Sequence edits in a nanobody designed against a blue copper protein

The target is a blue (type 1) copper domain-containing protein from Hyphomicrobiales.

Target sequence: MALAGGAITGLALADVVQSVSQKGREFQPGEITIKRGQSIAIVNDDADLLHHAYLRTTAFSFDSGDQKPGARFEVAFTEAGTFTVRCAIHPKMKLVVTVQ

Starting nanobody, numbered sequentially along the chain: QVQLVESGGRLVQTGGSLRLSCAASGDTSSIYLMGWFRQAPGKEREFVAAIRWSGGSTYYADSVAGRFTISRDNAKNTVALQMNSLKPEDTAIYYCAADLLDDNDDGYGYWGQGTQVTVSS

Computed backbone of the complex, before any changes:
């Protein structure tokens, strides 16, 4: 099964190990720990708010585009470290992902 | 580091149009996102629109979608917000903000001073 949104030719498939809800203008949970190569799903559970999920570092980045109510975005974390995923629409929203 | 200067805020009547501009200076090659936020009296600052510096993807709050357009000038470090069909609830101080590629912490780390938009009935 190829990973949505992140698969490159020849990469191993990874299952989604964590679902993170965008609800109440928060990422819930707001902090998670996963292993390198694992994926998360970010789901907009706010019925009437647009959200967004992005990470921008020079080595690793992604951008979900519009996360309309009910949208699901899956992303693999291939680098160890601590990463802060943000919403471009609600600047106080953050998700801290520790990748081991 | 970048500095952001907004301009164009003024009094307009309901149904009118207004164009805001934000000029960026300094280390503008590091910009990842530029956006507009607004704050009405007694309310929290809220997102209005943003544009990806690379690729030009745009994002809009539902309350302004279809009425406002964010754009950037490719030859300049300037972002504009074209505001059409203005309503009294659009009355606010409008702030330009930037998120830089290597900013590690709070997302939009750079903010302008704001420009007042007042929409009268």
């Amino acid at each position: 099964m190829a990973l949505a949104g992140g698969a490159i030719t020849g990469l191993a498939l990874a299952d989604v190990v964590q679902s993170v809800s965008q609800k109440g203008r928060e990422f819930q949970p707001g902090e998670i720990t996963i292993k390198r190569g694992q994926s998360i799903a970010i789901v907009n559970d706010d019925a009437d708010l647009l959200h967004h999920a992005y990470l921008r570092t020079t080595a690793f980045s992604f951008d979900s585009g519009d996360q309309k109510p009910g949208a699901r975005f899956e992303v693999a974390f291939t680098e160890a470290g601590t990463f802060t995923v943000r919403c471009a629409i609600h600047p106080k929203m953050k998700l801290v992902v520790t990748v081991q | 580091q970048v500095q952001l200067v907004e301009s164009g805020g003024r009094l307009v009547q309901t149904g009118g149009s207004l164009r805001l501009s934000c000029a960026a200076s300094g280390d503008t090659s590091s910009i990842y996102l530029m956006g507009w936020f607004r704050q009405a009296p007694g309310k929290e600052r809220e997102f209005v629109a943003a544009i990806r510096w690379s690729g030009g993807s745009t994002y809009y709050a539902d309350s302004v979608a279809g009425r406002f357009t964010i754009s950037r000038d490719n030859a300049k470090n300037t972002v504009a917000l074209q505001m059409n069909s203005l309503k009294p609830e659009d009355t606010a101080i409008y702030y330009c903000a930037a998120d830089l590629l290597d900013d590690n912490d709070d997302g939009y780390g750079y903010w302008g001073q704001g420009t007042q938009v007042t929409v009268s009935s």

All structures and outcomes here are computed rather than measured, so real binding may differ.

What happens when the starting nanobody receives Y32F+Y59F? The mutant ranks better and becomes the current lead. In the binder's CDR1, Phe32 keeps the old tyrosine's contact with target Tyr54 and Arg56 but gives up a hydrogen bond to Asp63. In CDR2, Phe59 loses hydrogen bonds to target His52 and Asp63 and a contact with Gly65, staying against His52 and reaching Ala88. Binder Tyr108 also meets target Pro91. The rings seem to matter more than their hydroxyls, though the gain cannot be divided between the edits.

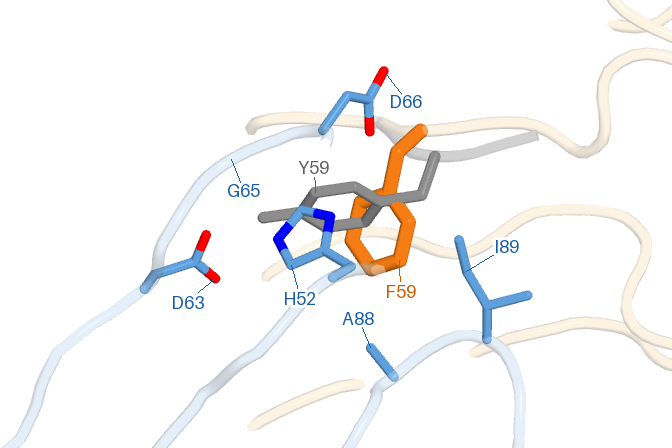
Y59F near target His52, Asp63 and Ala88, with the old side chain in gray, the new one in orange and target residues in blue. These views use one predicted model apiece and draw its polar contacts as dashes; the discussion ignores those that don't recur across predictions.

How does the current lead respond to L33D+L101F? It ranks far worse, with no reliable placement on the target, and both edits are dropped. Binder Leu33 in CDR1 lies against target Tyr54, while Leu101 in CDR3 rests on target Arg56 and Thr57. Aspartate puts a charge at a hydrophobic contact, and phenylalanine needs more room than leucine. Either could be responsible.

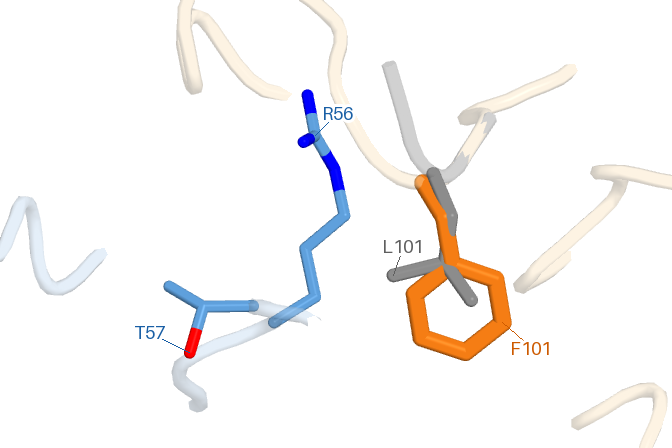
L101F beside target Arg56 and Thr57, with the mutant laid onto the earlier design's pose.

What about D99S+N104V, both in CDR3? This mutant underperforms badly in silico, and its binding mode is uncertain. In the current lead, binder Asp99 hydrogen-bonds to target Tyr54 and forms a salt bridge with Arg56, which serine is too short and uncharged to reproduce. Binder Asn104 bonds to target Arg56 through its backbone, and a branched valine might bend the loop differently. Neither explanation is tested separately.

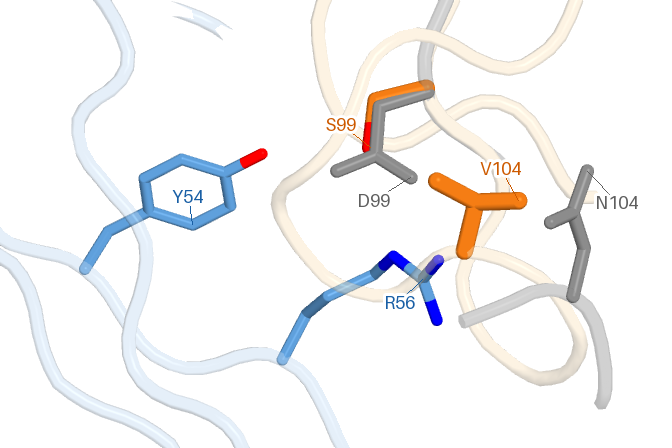
D99S+N104V near target Tyr54 and Arg56, with the mutant overlaid on the earlier design's pose.

How do the aromatic side chains of D99Y+D106W fare? They rank far worse, and no convincing complex emerges. Tyrosine at binder position 99 removes the charge that pairs with target Arg56 and adds considerable bulk. Asp106, also in CDR3, only grazes target Arg86, but tryptophan is a drastic replacement even there. The pair is set aside with the cause unresolved.

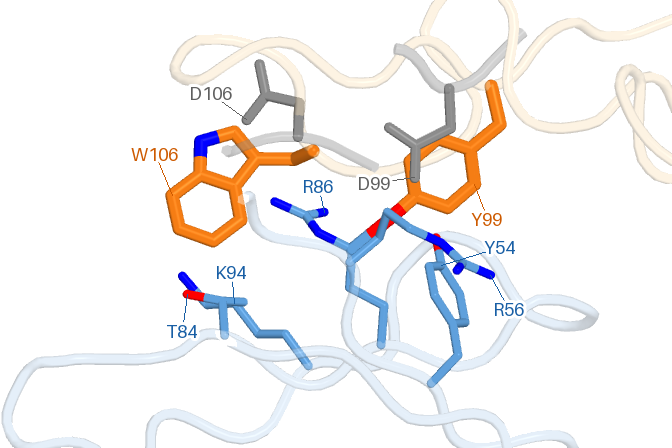
D99Y+D106W with target Tyr54, Arg56, Thr84, Arg86 and Lys94.

What does F32E+D106V do? The ranking falls steeply, and the nanobody finds no dependable position. Binder Phe32 offers a flat face to target Tyr54 and Arg56. Glutamate could in principle pair with the arginine, but it lacks that broad surface. Valine meanwhile removes the binder's negative charge near target Arg86, so the loss cannot be assigned to the ring alone.

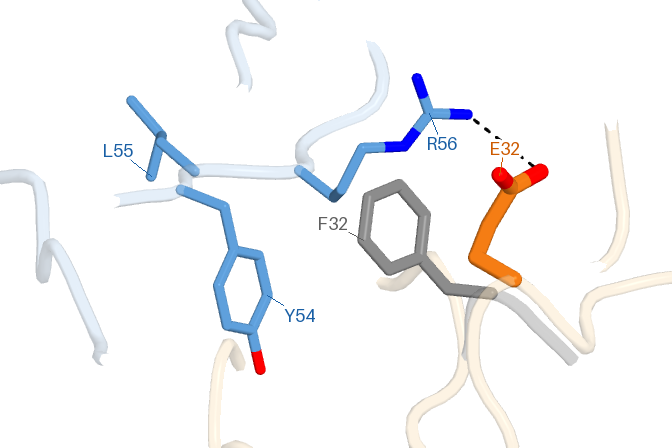
F32E next to target Tyr54, Leu55 and Arg56.

What is the effect of F59R by itself? It ranks far worse than the current lead and leaves the docking uncertain. Binder Phe59 sits against target His52 and Ala88. Although the target's acidic Asp63 and Asp66 are nearby, a flexible, charged arginine appears to be a poor substitute for a ring on this patch.

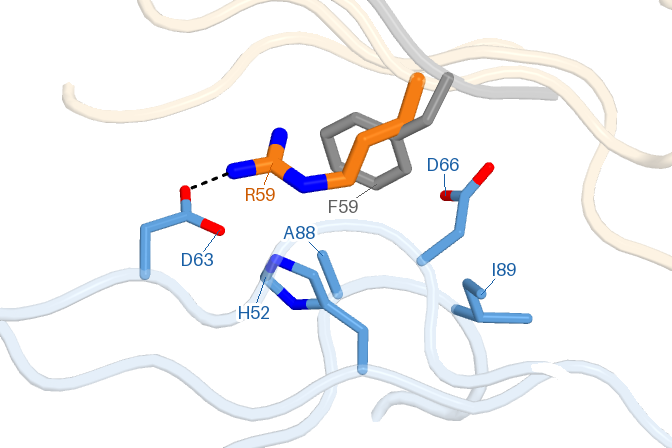
F59R among target His52, Asp63, Asp66, Ala88 and Ile89.

Where does D99W+D106E land? It ranks far below the current lead, without a trustworthy predicted complex. Tryptophan cannot supply binder Asp99's salt bridge to target Arg56, and it may crowd Tyr54. Glutamate at binder position 106 keeps the charge near target Arg86 and adds only a methylene group. Chemistry makes D99W the likelier cause, although it is not isolated.

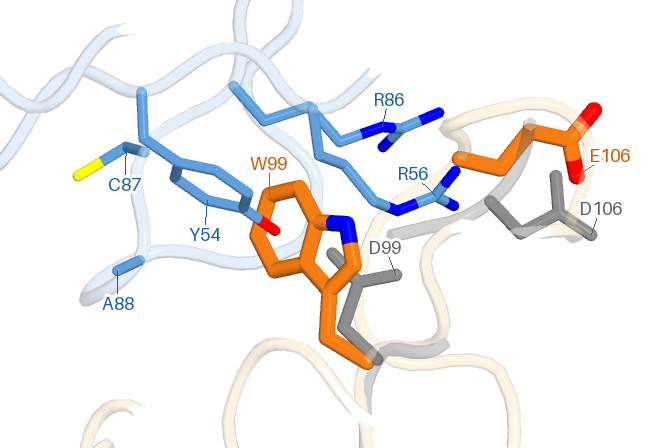
D99W+D106E near target Tyr54, Arg56 and Arg86, with the mutant superimposed on the earlier design's pose.

And D106W alone? This mutant also underperforms by a wide margin in silico, with no well-defined placement. Binder Asp106's faint contact with target Arg86 does not explain so large an effect. Its charge or small size may help CDR3 hold its shape. Since this edit is damaging by itself, the earlier D99Y+D106W result says little about Tyr99.

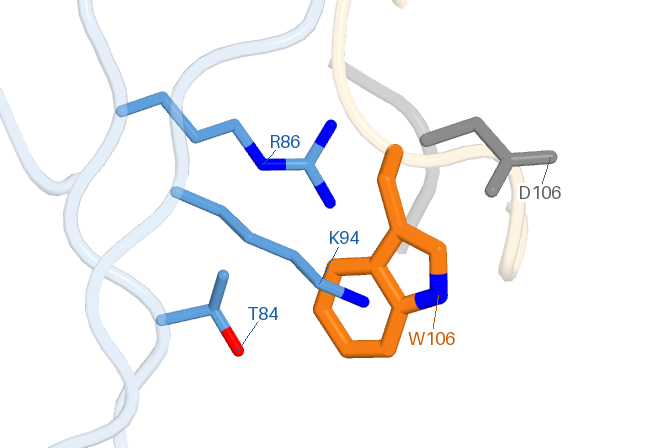
D106W alongside target Thr84, Arg86 and Lys94.

What follows from L101I, a swap between isomers? The mutant outperforms the current lead in silico and takes its place. Binder Ile101 keeps the contact with target Arg56 and touches Thr58 where leucine touched Thr57. Next door, binder Asp102 gains a backbone-to-backbone hydrogen bond with target Arg56, and Asp103 gains hydrogen bonds to the side chain and backbone of target Thr58. Isoleucine branches close to the main chain and favors an extended conformation, which may align CDR3 with the edge of the target's strand.

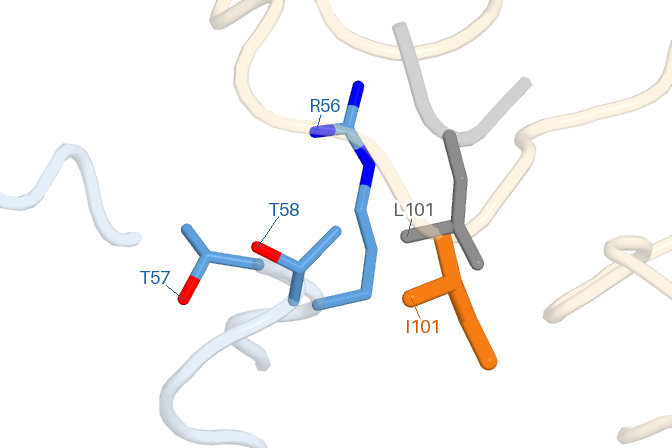
L101I against target Arg56, Thr57 and Thr58.

How does R52S+D103E compare with the current lead? It ranks far worse and is not kept. In CDR2, binder Arg52 forms a salt bridge with target Asp63, which serine scarcely reaches. Glu103 loses the aspartate's hydrogen bonds to target Thr58 and instead bonds to Arg56 through its backbone. Some packing is gained elsewhere, but binder Phe59 leaves target Ala88 and Ile89, and binder Asp102 loses its backbone pairing with target Arg56. Both edits remove polar contacts, so both may contribute.

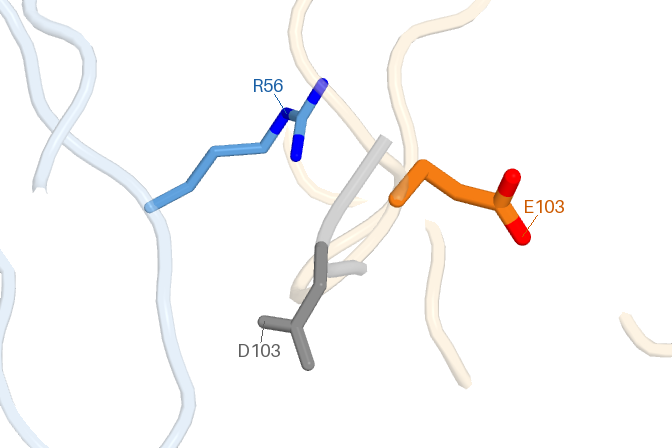
D103E near target Arg56, with the old binder laid onto the new pose.

What comes of L100F+D105A in CDR3? This pair underperforms heavily in silico. Binder Leu100 makes a backbone hydrogen bond to target Arg56, whereas Phe100 has no consistent target contact. Ala105 retains the backbone bond to target Arg86 but loses the aspartate's hydrogen bond and packing with Thr84. Binder Asp103 and Asn104 also lose their bonds to target Thr58 and Arg56, respectively. The loop appears to shift, and a new salt bridge from binder Asp106 to target Lys94 does not compensate.

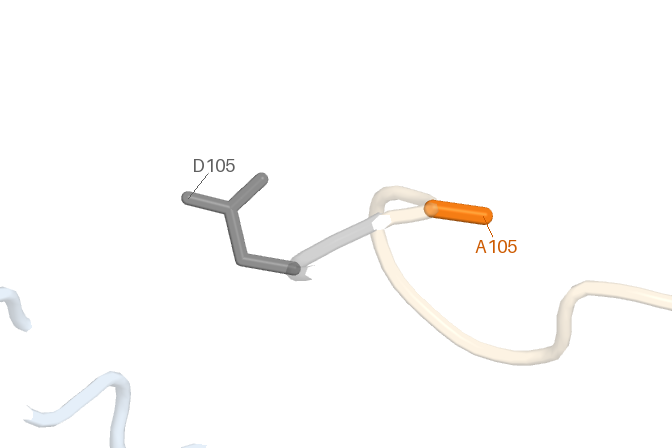
D105A, with the old binder laid onto the new pose and no target residue close enough to be drawn.

What if F32Y+F59Y restores the original tyrosines, with Ile101 still in place? The mutant ranks worse, so the phenylalanines stay. Binder Tyr32 regains its hydrogen bond to target Asp63, and Tyr59 bonds to target His52, with both rings keeping their neighbors. However, binder Asp99 no longer presses against target Tyr54, nor binder Tyr108 against target Ala88. A hydroxyl must shed water to enter an interface, and these new bonds may not repay that cost and the lost packing.

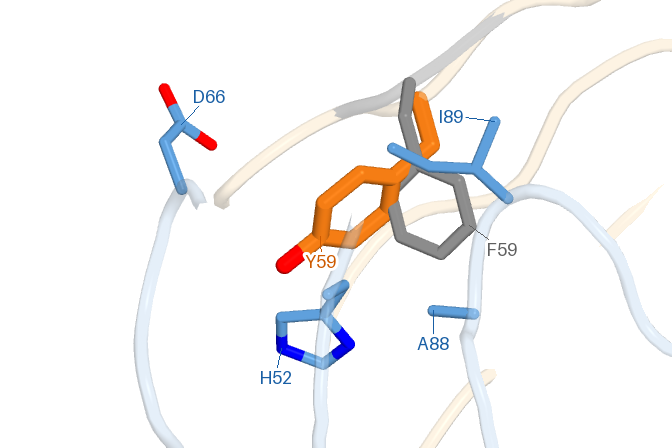
F59Y near target His52, Ala88 and Ile89, with the old binder overlaid on the new pose.

What does adding a methyl group through G107A do? It underperforms the current lead in silico and is dropped. Gly107 in the binder's CDR3 makes a backbone hydrogen bond to target Arg56, while alanine contacts Arg86 and Pro91 instead. Binder Ile101 and Asp102 gain contacts around target Thr57 and Thr58, but Ile101 leaves Arg56, and binder Phe59 leaves target Ala88 and Ile89. Glycine probably allows a close fit or backbone shape that alanine disturbs.

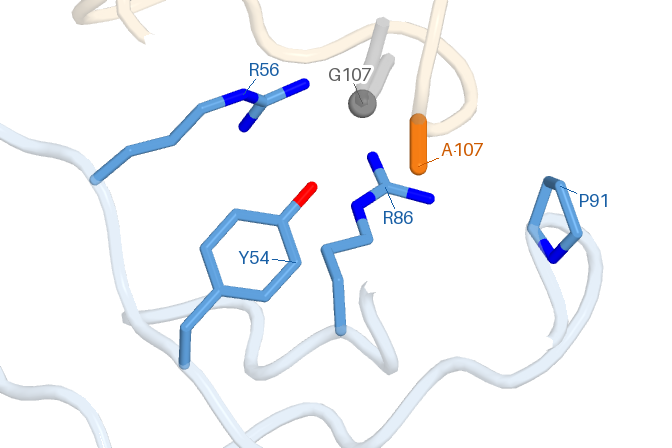
G107A with target Tyr54, Arg56, Arg86 and Pro91.

How does L33F+D106E turn out? It ranks better, and both edits are carried into the current lead. Binder Leu33 reaches only target Tyr54, whereas phenylalanine extends to Asp63 and Ala88 as well. Binder Glu106, like the aspartate before it, just brushes target Arg56 and Arg86. The contacts suggest that the larger ring fills spare room, though neither edit is tested alone. Glutamate is evidently tolerated here, which strengthens the suspicion against D99W in the earlier pairing.

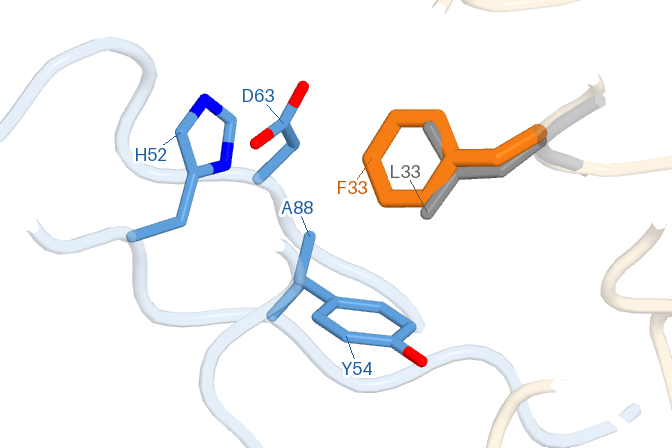
L33F among target His52, Tyr54, Asp63 and Ala88.

What does F59Y do without an accompanying edit? It ranks worse, and Phe59 remains. Binder Tyr59 adds a hydrogen bond to target His52 and stays against Ile89, but loses Ala88. Binder Phe33 trades target Asp63 for His52, and binder Tyr108 loses both its bond to the target's Ala88 backbone and its contact with Pro91. This isolates the hydroxyl as unfavorable, apparently because it unsettles the surrounding fit.

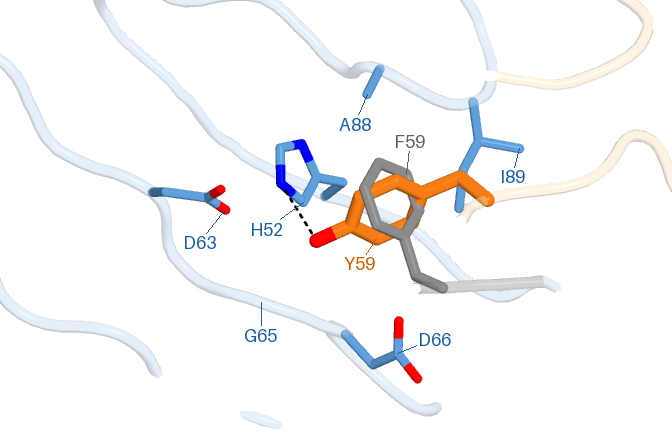
F59Y beside target His52, Asp63, Ala88 and Ile89.

How does F32L affect the current lead? The mutant ranks far worse, and its position on the target becomes uncertain. Leucine is hydrophobic, but it lacks the flat face that binder Phe32 presents to target Tyr54 and Arg56. Aromatic rings can stack with tyrosine and interact with arginine's positive charge, so the ring itself seems to be needed.

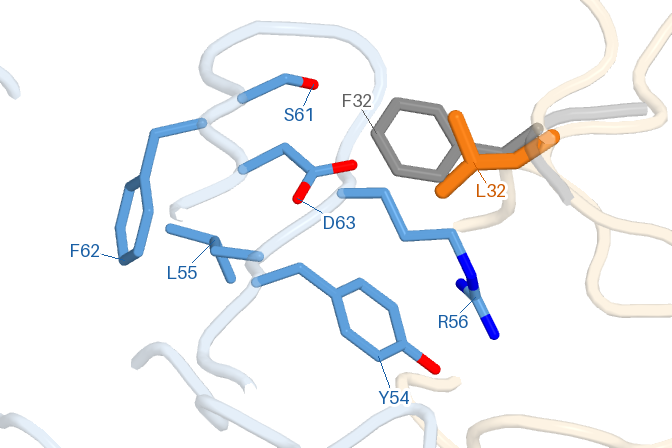
F32L near target Tyr54, Arg56 and Asp63.

The best design overall carries Y32F+L33F+Y59F+L101I+D106E. It ranks far better than the starting nanobody, and its interface is predicted with confidence.

Final sequence: QVQLVESGGRLVQTGGSLRLSCAASGDTSSIFFMGWFRQAPGKEREFVAAIRWSGGSTFYADSVAGRFTISRDNAKNTVALQMNSLKPEDTAIYYCAADLIDDNDEGYGYWGQGTQVTVSS

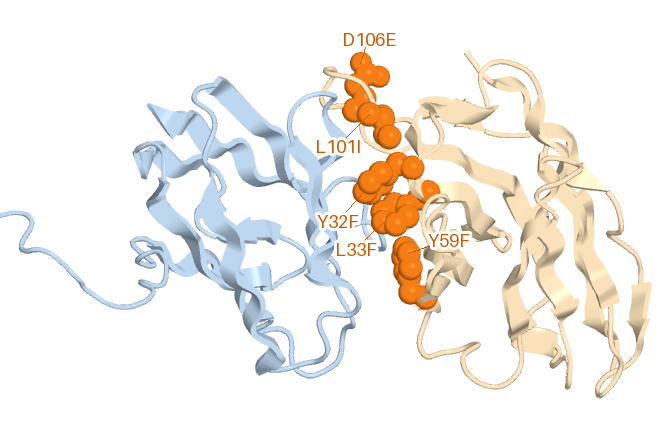
The whole final complex, with the target in pale blue, the binder in pale orange and the side chains that differ from the start as orange spheres.

For this target, the predictions favor aromatic rings over Tyr54, Arg56 and the neighboring His52, Ala88 and Ile89 patch. Binder position 32 does best with a ring, position 59 prefers phenylalanine to tyrosine or arginine, and phenylalanine appears to suit position 33. The binder's framework Phe37 and Phe47 and its CDR3 Tyr108 cover the target's Ala88 to Pro91 loop, though they were never varied.

The predictions also favor a CDR3 that surrounds target Arg56, with salt bridges from binder Asp99 and Asp102, backbone hydrogen bonds along the loop, isoleucine at 101 and glycine at 107. Binder Arg52, Asp103 and Asp105 meet target Asp63, Thr58 and Thr84, respectively. These three and Asp99 look worth keeping, although each was changed only in paired edits. Binder position 106 accepts either acidic residue. The changes to avoid are removing the ring at 32, adding a hydroxyl or positive charge at 59, placing tryptophan at 106 and giving 107 a side chain.